The target was a GFA family protein from Actinomycetota, possibly a single domain of a longer chain. The site examined here spanned several β-strands, a short helical segment and nearby loops, and mixed acidic side chains with small polar and hydrophobic ones.

Target sequence: MAAREASCHCGQLRLEVAGDPFVVSMCHCLACKRRIGSAFGMQAAFTPDQVQIVGSFSDYLRVSDEADRKEHVFHFCPDCGSQVFYTEPDEPDLVVVSVGAFADSSFLPPTESGYDSRRHPWLAVPATIERHDGQ

The binder was a nanobody (VHH), numbered sequentially along its chain, with this starting sequence: QVQLVESGGGLVQAGGSLRLSCAASGSTIIFNVMGWYRQAPGKQREVVATSYDTGGTKYADSVKGRFTISRDNDKNTVDLQMNNLKPEDTADYYCRAVDFPGLYGPYDYWGQGTQVTVSS

The two are predicted to dock like this:
């Protein structure tokens, strides 16, 4: 099985990951842009069985503006501020890792693009990517 | 479309055993997650056991060592072997299956439930 490691900038928060994610997604929602400080978000989703967490992290709870009021708990390194992964209280079988935290240019490409209507007009995505306007 | 049907519930004396089975119909996909939840009267539904498509399993602390979850991907079933049953295990037991097609629309499916009553 493939083994991967995601980490915060300073290295104390690490996720040891076995196997492939079941999806790799782009997100263009404004909240993701603010959270990451990037023109878009990139996430890879795993089940908890695939992930071992090493180090400490602080939490930030966000309630979605969407009608479902979905809760996301973002986990970030208290020492350097990097957000490495998030979880959803209502979906305990989901662990979502920031693709950038793998620091690996060969990481799997995204297959979906969320909140695509908010994508910067100069940003191209693969022609075959599945596009969504919301959650 | 996808339907989950539980079976195997019933009345059993404390210390006894039951085996619950859940069959998924309407799809041949291998679910990312299959599992068992339970709900006792007046309480919130809680996770009992989870089986991941990677082969991993997870159990609630209250059932570790007594319950065993197993799945058969060829039959699209998930079973829960419950040994050394206690009155506290009395509940409606529900099968859950999850297929994550993407972050923007995960699908989960629930069965209708099967009653387990453990008499003292």

All structures and binding outcomes described here were computed rather than measured. Each variant made one edit to the best design so far, called the parent, and was compared with it.

Variant 1 changed Y to W at position 104, in the binder's CDR3. The starting design had no reliable pose on the target, so no contacts could be assigned to the tyrosine. The variant ranked higher and became the parent. W104 lay against target G114 and H132, suggesting that the broad indole ring suited the surface beside a glycine, which has no side chain to cover the backbone.

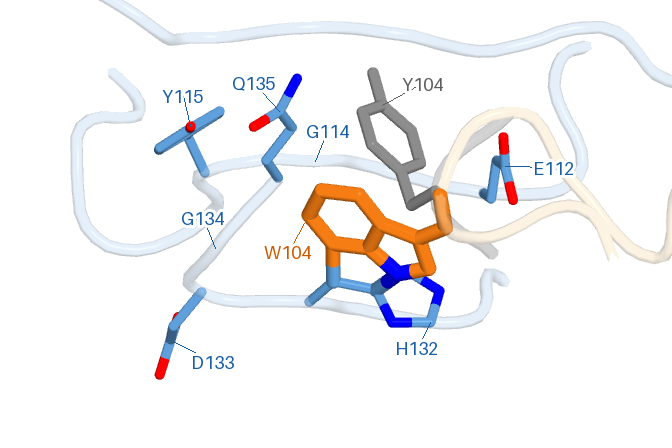
Y to W at position 104, with the old side chain in gray, the new one in orange and target residues, including G114 and H132, in blue. Throughout, dashed lines are the polar contacts of just the one model drawn; the discussion ignores those that don't recur across predictions.

Variant 2 changed G to S at position 102 in CDR3, where the glycine had only grazed target V23 and E112. It was predicted to bind more tightly, and the edit was kept. S102 formed a hydrogen bond to target E112, while binder N32 settled against target F22. A small polar residue probably provided a useful partner for the carboxylate without crowding it.

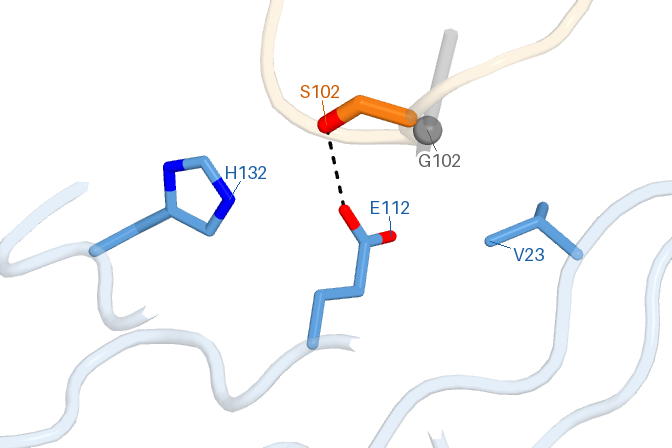
G to S at position 102, shown with target V23, E112 and H132.

Variant 3 changed S to F at position 102, replacing that hydrogen-bonding partner of target E112. It ranked lower, so serine stayed. The phenyl ring rested against target E112, E130 and H132, and binder L103 traded its contact with target V23 for one with V96. Placing a nonpolar ring between acidic side chains apparently did not make up for the hydrogen bond.

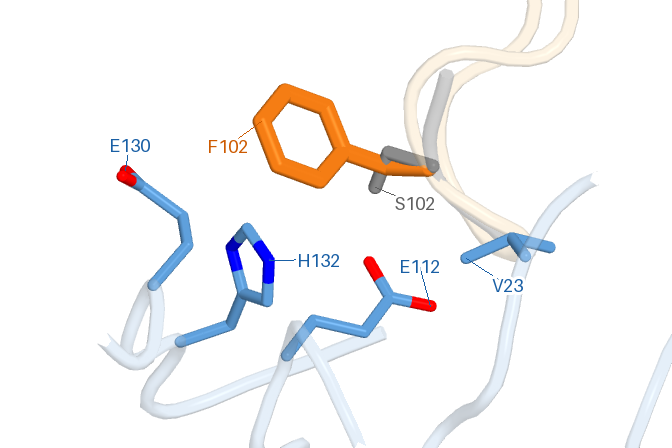
S to F at position 102, shown with target V23, E112, E130 and H132.

Variant 4 changed P to R at position 106, a CDR3 residue with no consistent target contact. Tighter binding was predicted, and this variant became the parent. R106 lay along target E91 and formed a salt bridge with it, although it also approached the positive charge of target K70. Binder L103 shifted from target V23 to S25, and binder N32 lost its packing against target F22. The new charge pair probably outweighed the nearby repulsion.

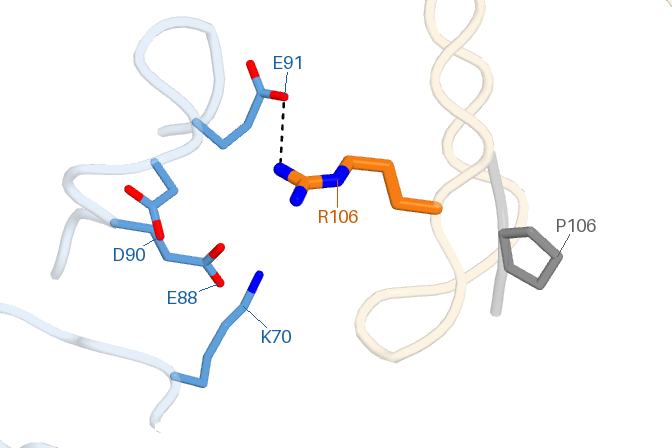
P to R at position 106, shown with target K70, E88, D90 and E91.

Variant 5 changed Y to N at position 52 in CDR2. The tyrosine had packed against target T47, P48, D49 and D93 and was hydrogen-bonded to D93. This variant ranked far lower and was discarded. It could no longer be placed reliably on the target, which suggested that the tyrosine was an anchor. Asparagine can form hydrogen bonds but lacks the reach and flat surface of the ring.

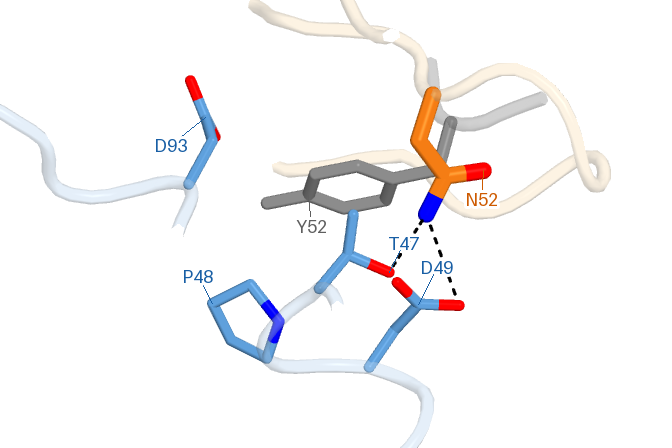
Y to N at position 52, shown with target T47, P48, D49 and D93.

Variant 6 changed W to L at position 104, where the parent's indole covered target S25, C27, E112, G114 and H132. Binding was predicted to be weaker, and tryptophan was retained. Leucine made only glancing contact with target E112, G114, Y115, H132 and G134, although binder L103 gained contact with target V96. A smaller hydrophobic side chain seemed unable to span this patch.

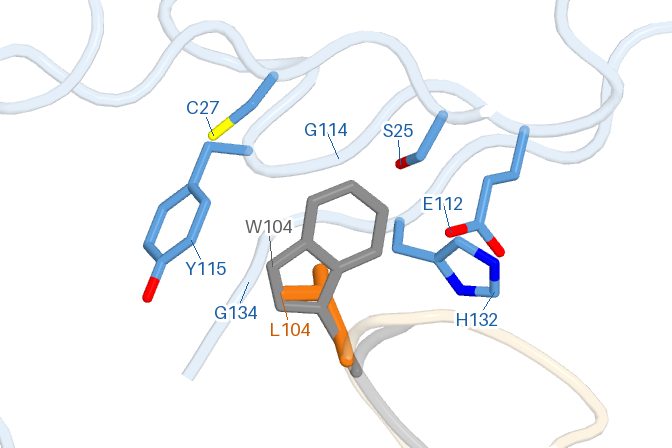
W to L at position 104, shown with target residues including S25, C27, E112, G114 and H132.

Variant 7 changed W to K at position 104, taking the indole off the same patch. It ranked below the parent and was dropped. Lysine packed against target Q135 instead, and binder L103 again reached target V96. Although target E112 offered an opposite charge, no salt bridge appeared, and the flexible chain was probably a poor substitute for a wide ring.

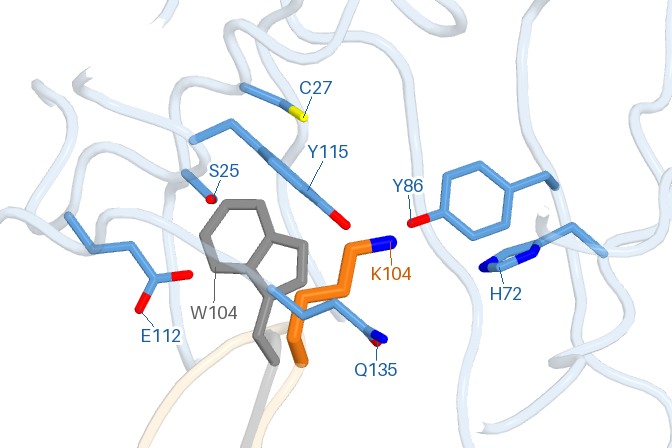
W to K at position 104, shown with target residues including S25, C27, E112 and Q135.

Variant 8 changed N to S at position 32 in CDR1, where the asparagine now only brushed target F22. The variant was predicted to bind more weakly, leaving the parent in place. Serine had no persistent contact with the target. Its shorter reach may have mattered, but the loss of so faint a contact explained little.

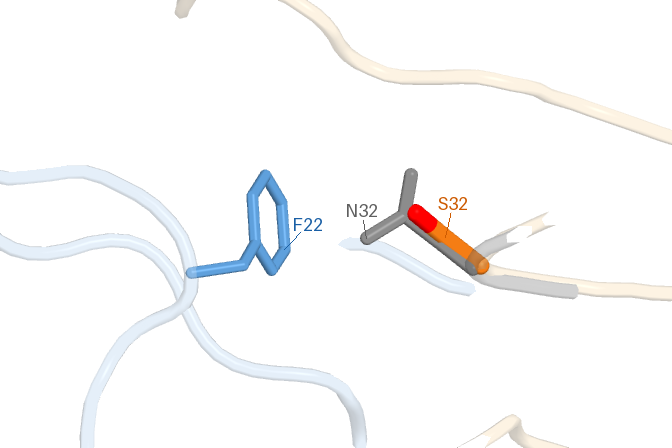
N to S at position 32, shown with target F22.

Variant 9 changed T to N at position 54 in CDR2. The threonine had formed a hydrogen bond to target D49 and packed against Q50. The variant ranked far lower, and threonine was kept. Asparagine preserved the hydrogen bond but not the packing, and binder L103 also came away from target S25. Threonine's branched shape and methyl group may therefore have supplied a fit that hydrogen bonding alone could not.

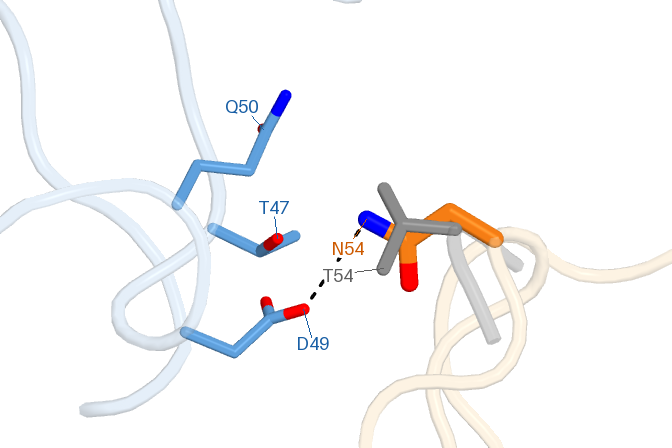
T to N at position 54, shown with target T47, D49 and Q50.

Variant 10 changed L to I at position 103 in CDR3. The leucine had rested on target S25, with its backbone hydrogen-bonded to target E112. The ranking was essentially unchanged, and the edit was not carried forward. Isoleucine kept both interactions and added packing against target Q43, A45 and V96. These extra contacts brought no clear advantage, perhaps because the two isomers offered a similar amount of nonpolar surface.

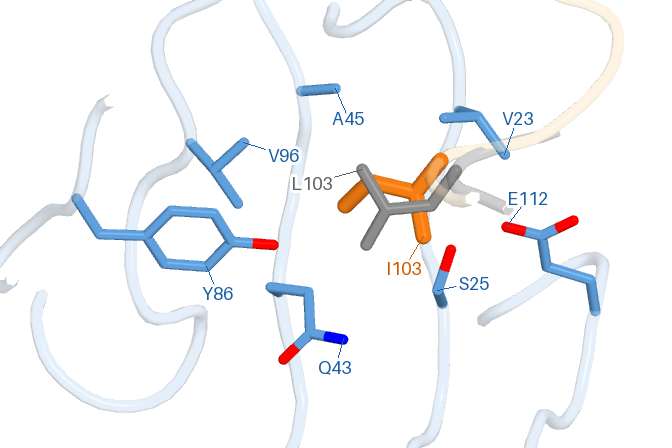
L to I at position 103, shown with target residues including S25, Q43, A45, V96 and E112.

Variant 11 changed N to D at position 32, replacing the amide that lightly touched target F22. It ranked lower and was set aside. Aspartate touched F22 just as lightly, so the contacts did not account for the result. An added negative charge may have been unfavorable near an acidic site, though that could not explain the earlier loss with neutral serine.

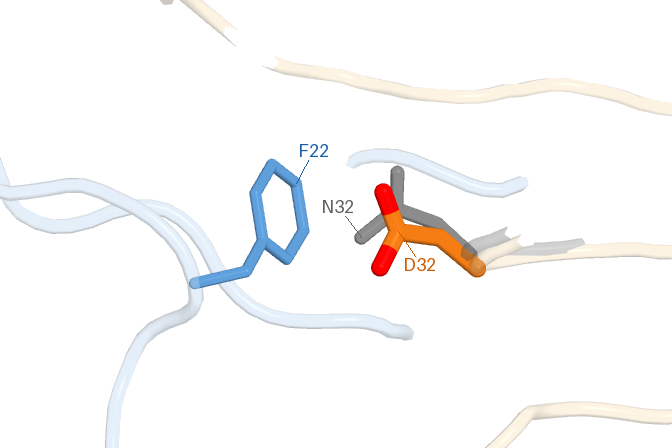
N to D at position 32, shown with target F22.

Variant 12 changed V to L at position 33, a CDR1 residue that sat against target D93. Weaker binding was predicted, and the parent stood. Leucine also packed against D93, with no change in contacts to explain the loss. One possibility was that the longer side chain crowded this part of the interface.

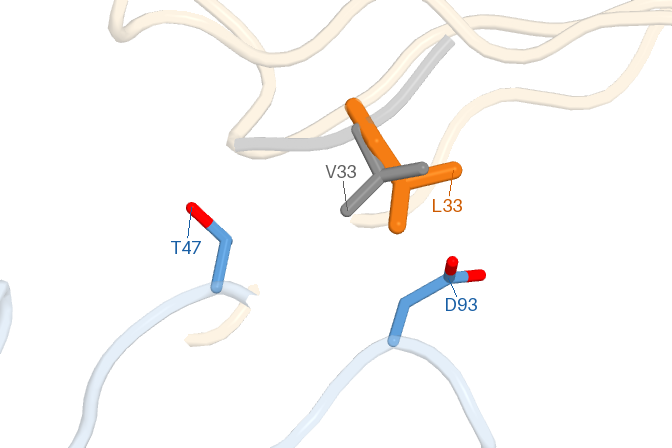
V to L at position 33, shown with target T47 and D93.

Variant 13 changed V to A at position 33, again replacing the valine beside target D93. It ranked higher and was adopted as the parent. Alanine kept the contact with D93, and binder F100 now packed against that residue too. Binder D108 also no longer lay close to the like charge of target E91. Together with the leucine result, this suggested that less bulk at position 33 let the neighboring CDR3 settle more favorably.

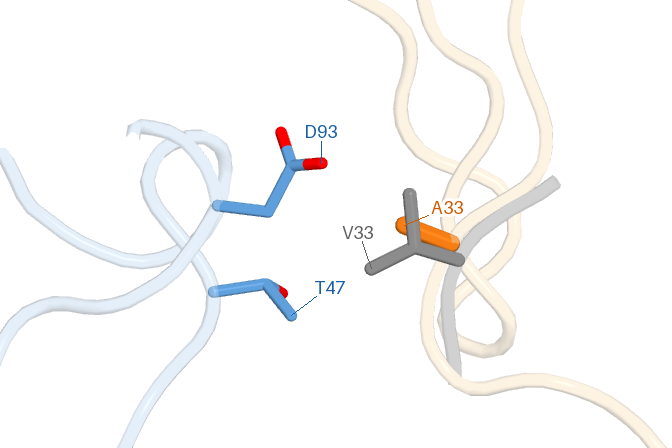
V to A at position 33, shown with target T47 and D93.

Variant 14 changed L to I at position 103 in the new parent, whose leucine contacted target S25 and Q43 and made the backbone hydrogen bond to E112. It was predicted to bind about as tightly as the parent, so leucine remained. Isoleucine preserved those interactions and also reached target A45 and V96. The position appeared to tolerate either shape, consistent with the backbone bond surviving in both.

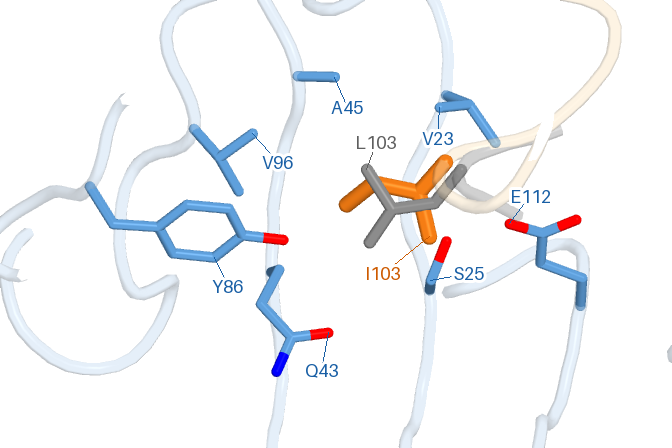
L to I at position 103, shown with target V23, S25, Q43, A45, Y86, V96 and E112.

Variant 15 changed Y to R at position 52, where the tyrosine lay across target T47, P48 and D49 and both packed against and hydrogen-bonded to D93. The variant ranked far below the parent and was not kept. No dependable pose was obtained. Arginine might have been expected to pair with the aspartates, but a complementary charge apparently could not replace the fit of the phenol ring.

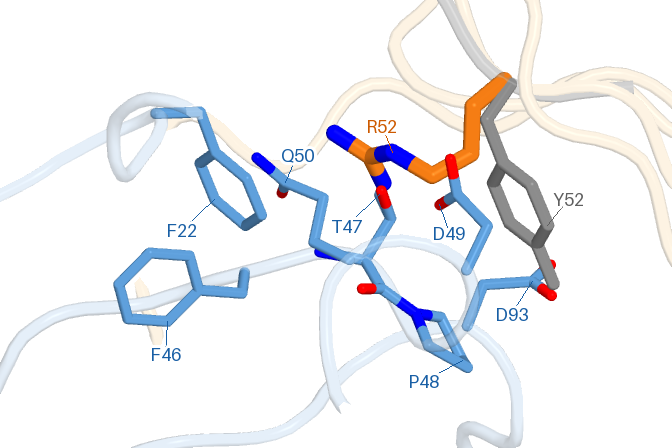
Y to R at position 52, laid onto the parent's pose and shown with target residues including T47, P48, D49 and D93.

Variant 16 changed Y to D at position 52, replacing the same ring between target D93 and the T47 to D49 segment. It was predicted to bind far more weakly, and tyrosine stayed. The binder's placement again became uncertain. Repulsion from target D49 and D93 may have contributed, but neutral, positive and negative replacements all fared badly, pointing to the loss of tyrosine itself as the likelier cause.

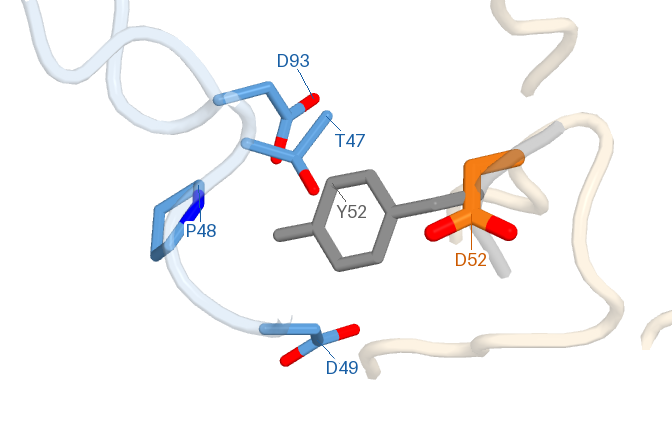
Y to D at position 52, shown with target T47, P48, D49 and D93.

The best design overall was variant 13, which combined V to A at position 33, G to S at position 102, Y to W at position 104 and P to R at position 106. It ranked far higher than the starting design, and its interface was predicted with moderate confidence.

Final sequence: QVQLVESGGGLVQAGGSLRLSCAASGSTIIFNAMGWYRQAPGKQREVVATSYDTGGTKYADSVKGRFTISRDNDKNTVDLQMNNLKPEDTADYYCRAVDFPSLWGRYDYWGQGTQVTVSS

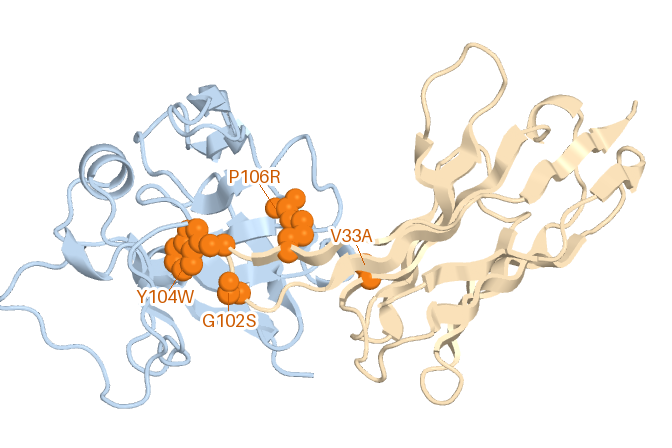
The final complex, with the target in pale blue, the binder in pale orange and the side chains that differ from the start as orange spheres.

For this target, the predictions favored a binder with two aromatic anchors. One was tyrosine at position 52, lying on target T47 to D49 and hydrogen-bonding to D93, and the other was tryptophan at position 104, spanning target S25, C27, E112, G114 and H132. Threonine at position 54 supplied both a hydrogen bond and packing at the helical segment. Arginines suited the acidic loop, with binder R96 pairing with target E91 and D93 and binder R106 with target E88 and E91, while binder F100 packed against target F22, E91 and D93. R96 and F100 were never edited, so their importance was untested.

Around these residues, the predictions favored a small side chain at position 33, either leucine or isoleucine at 103, asparagine at 32 for unclear reasons, and serine at 102, although its hydrogen bond was not among the final design's main contacts. They argued against added bulk at positions 33 and 102, against asparagine at 54, and against exchanging either anchor for a smaller or charged residue, even one whose charge complemented the target.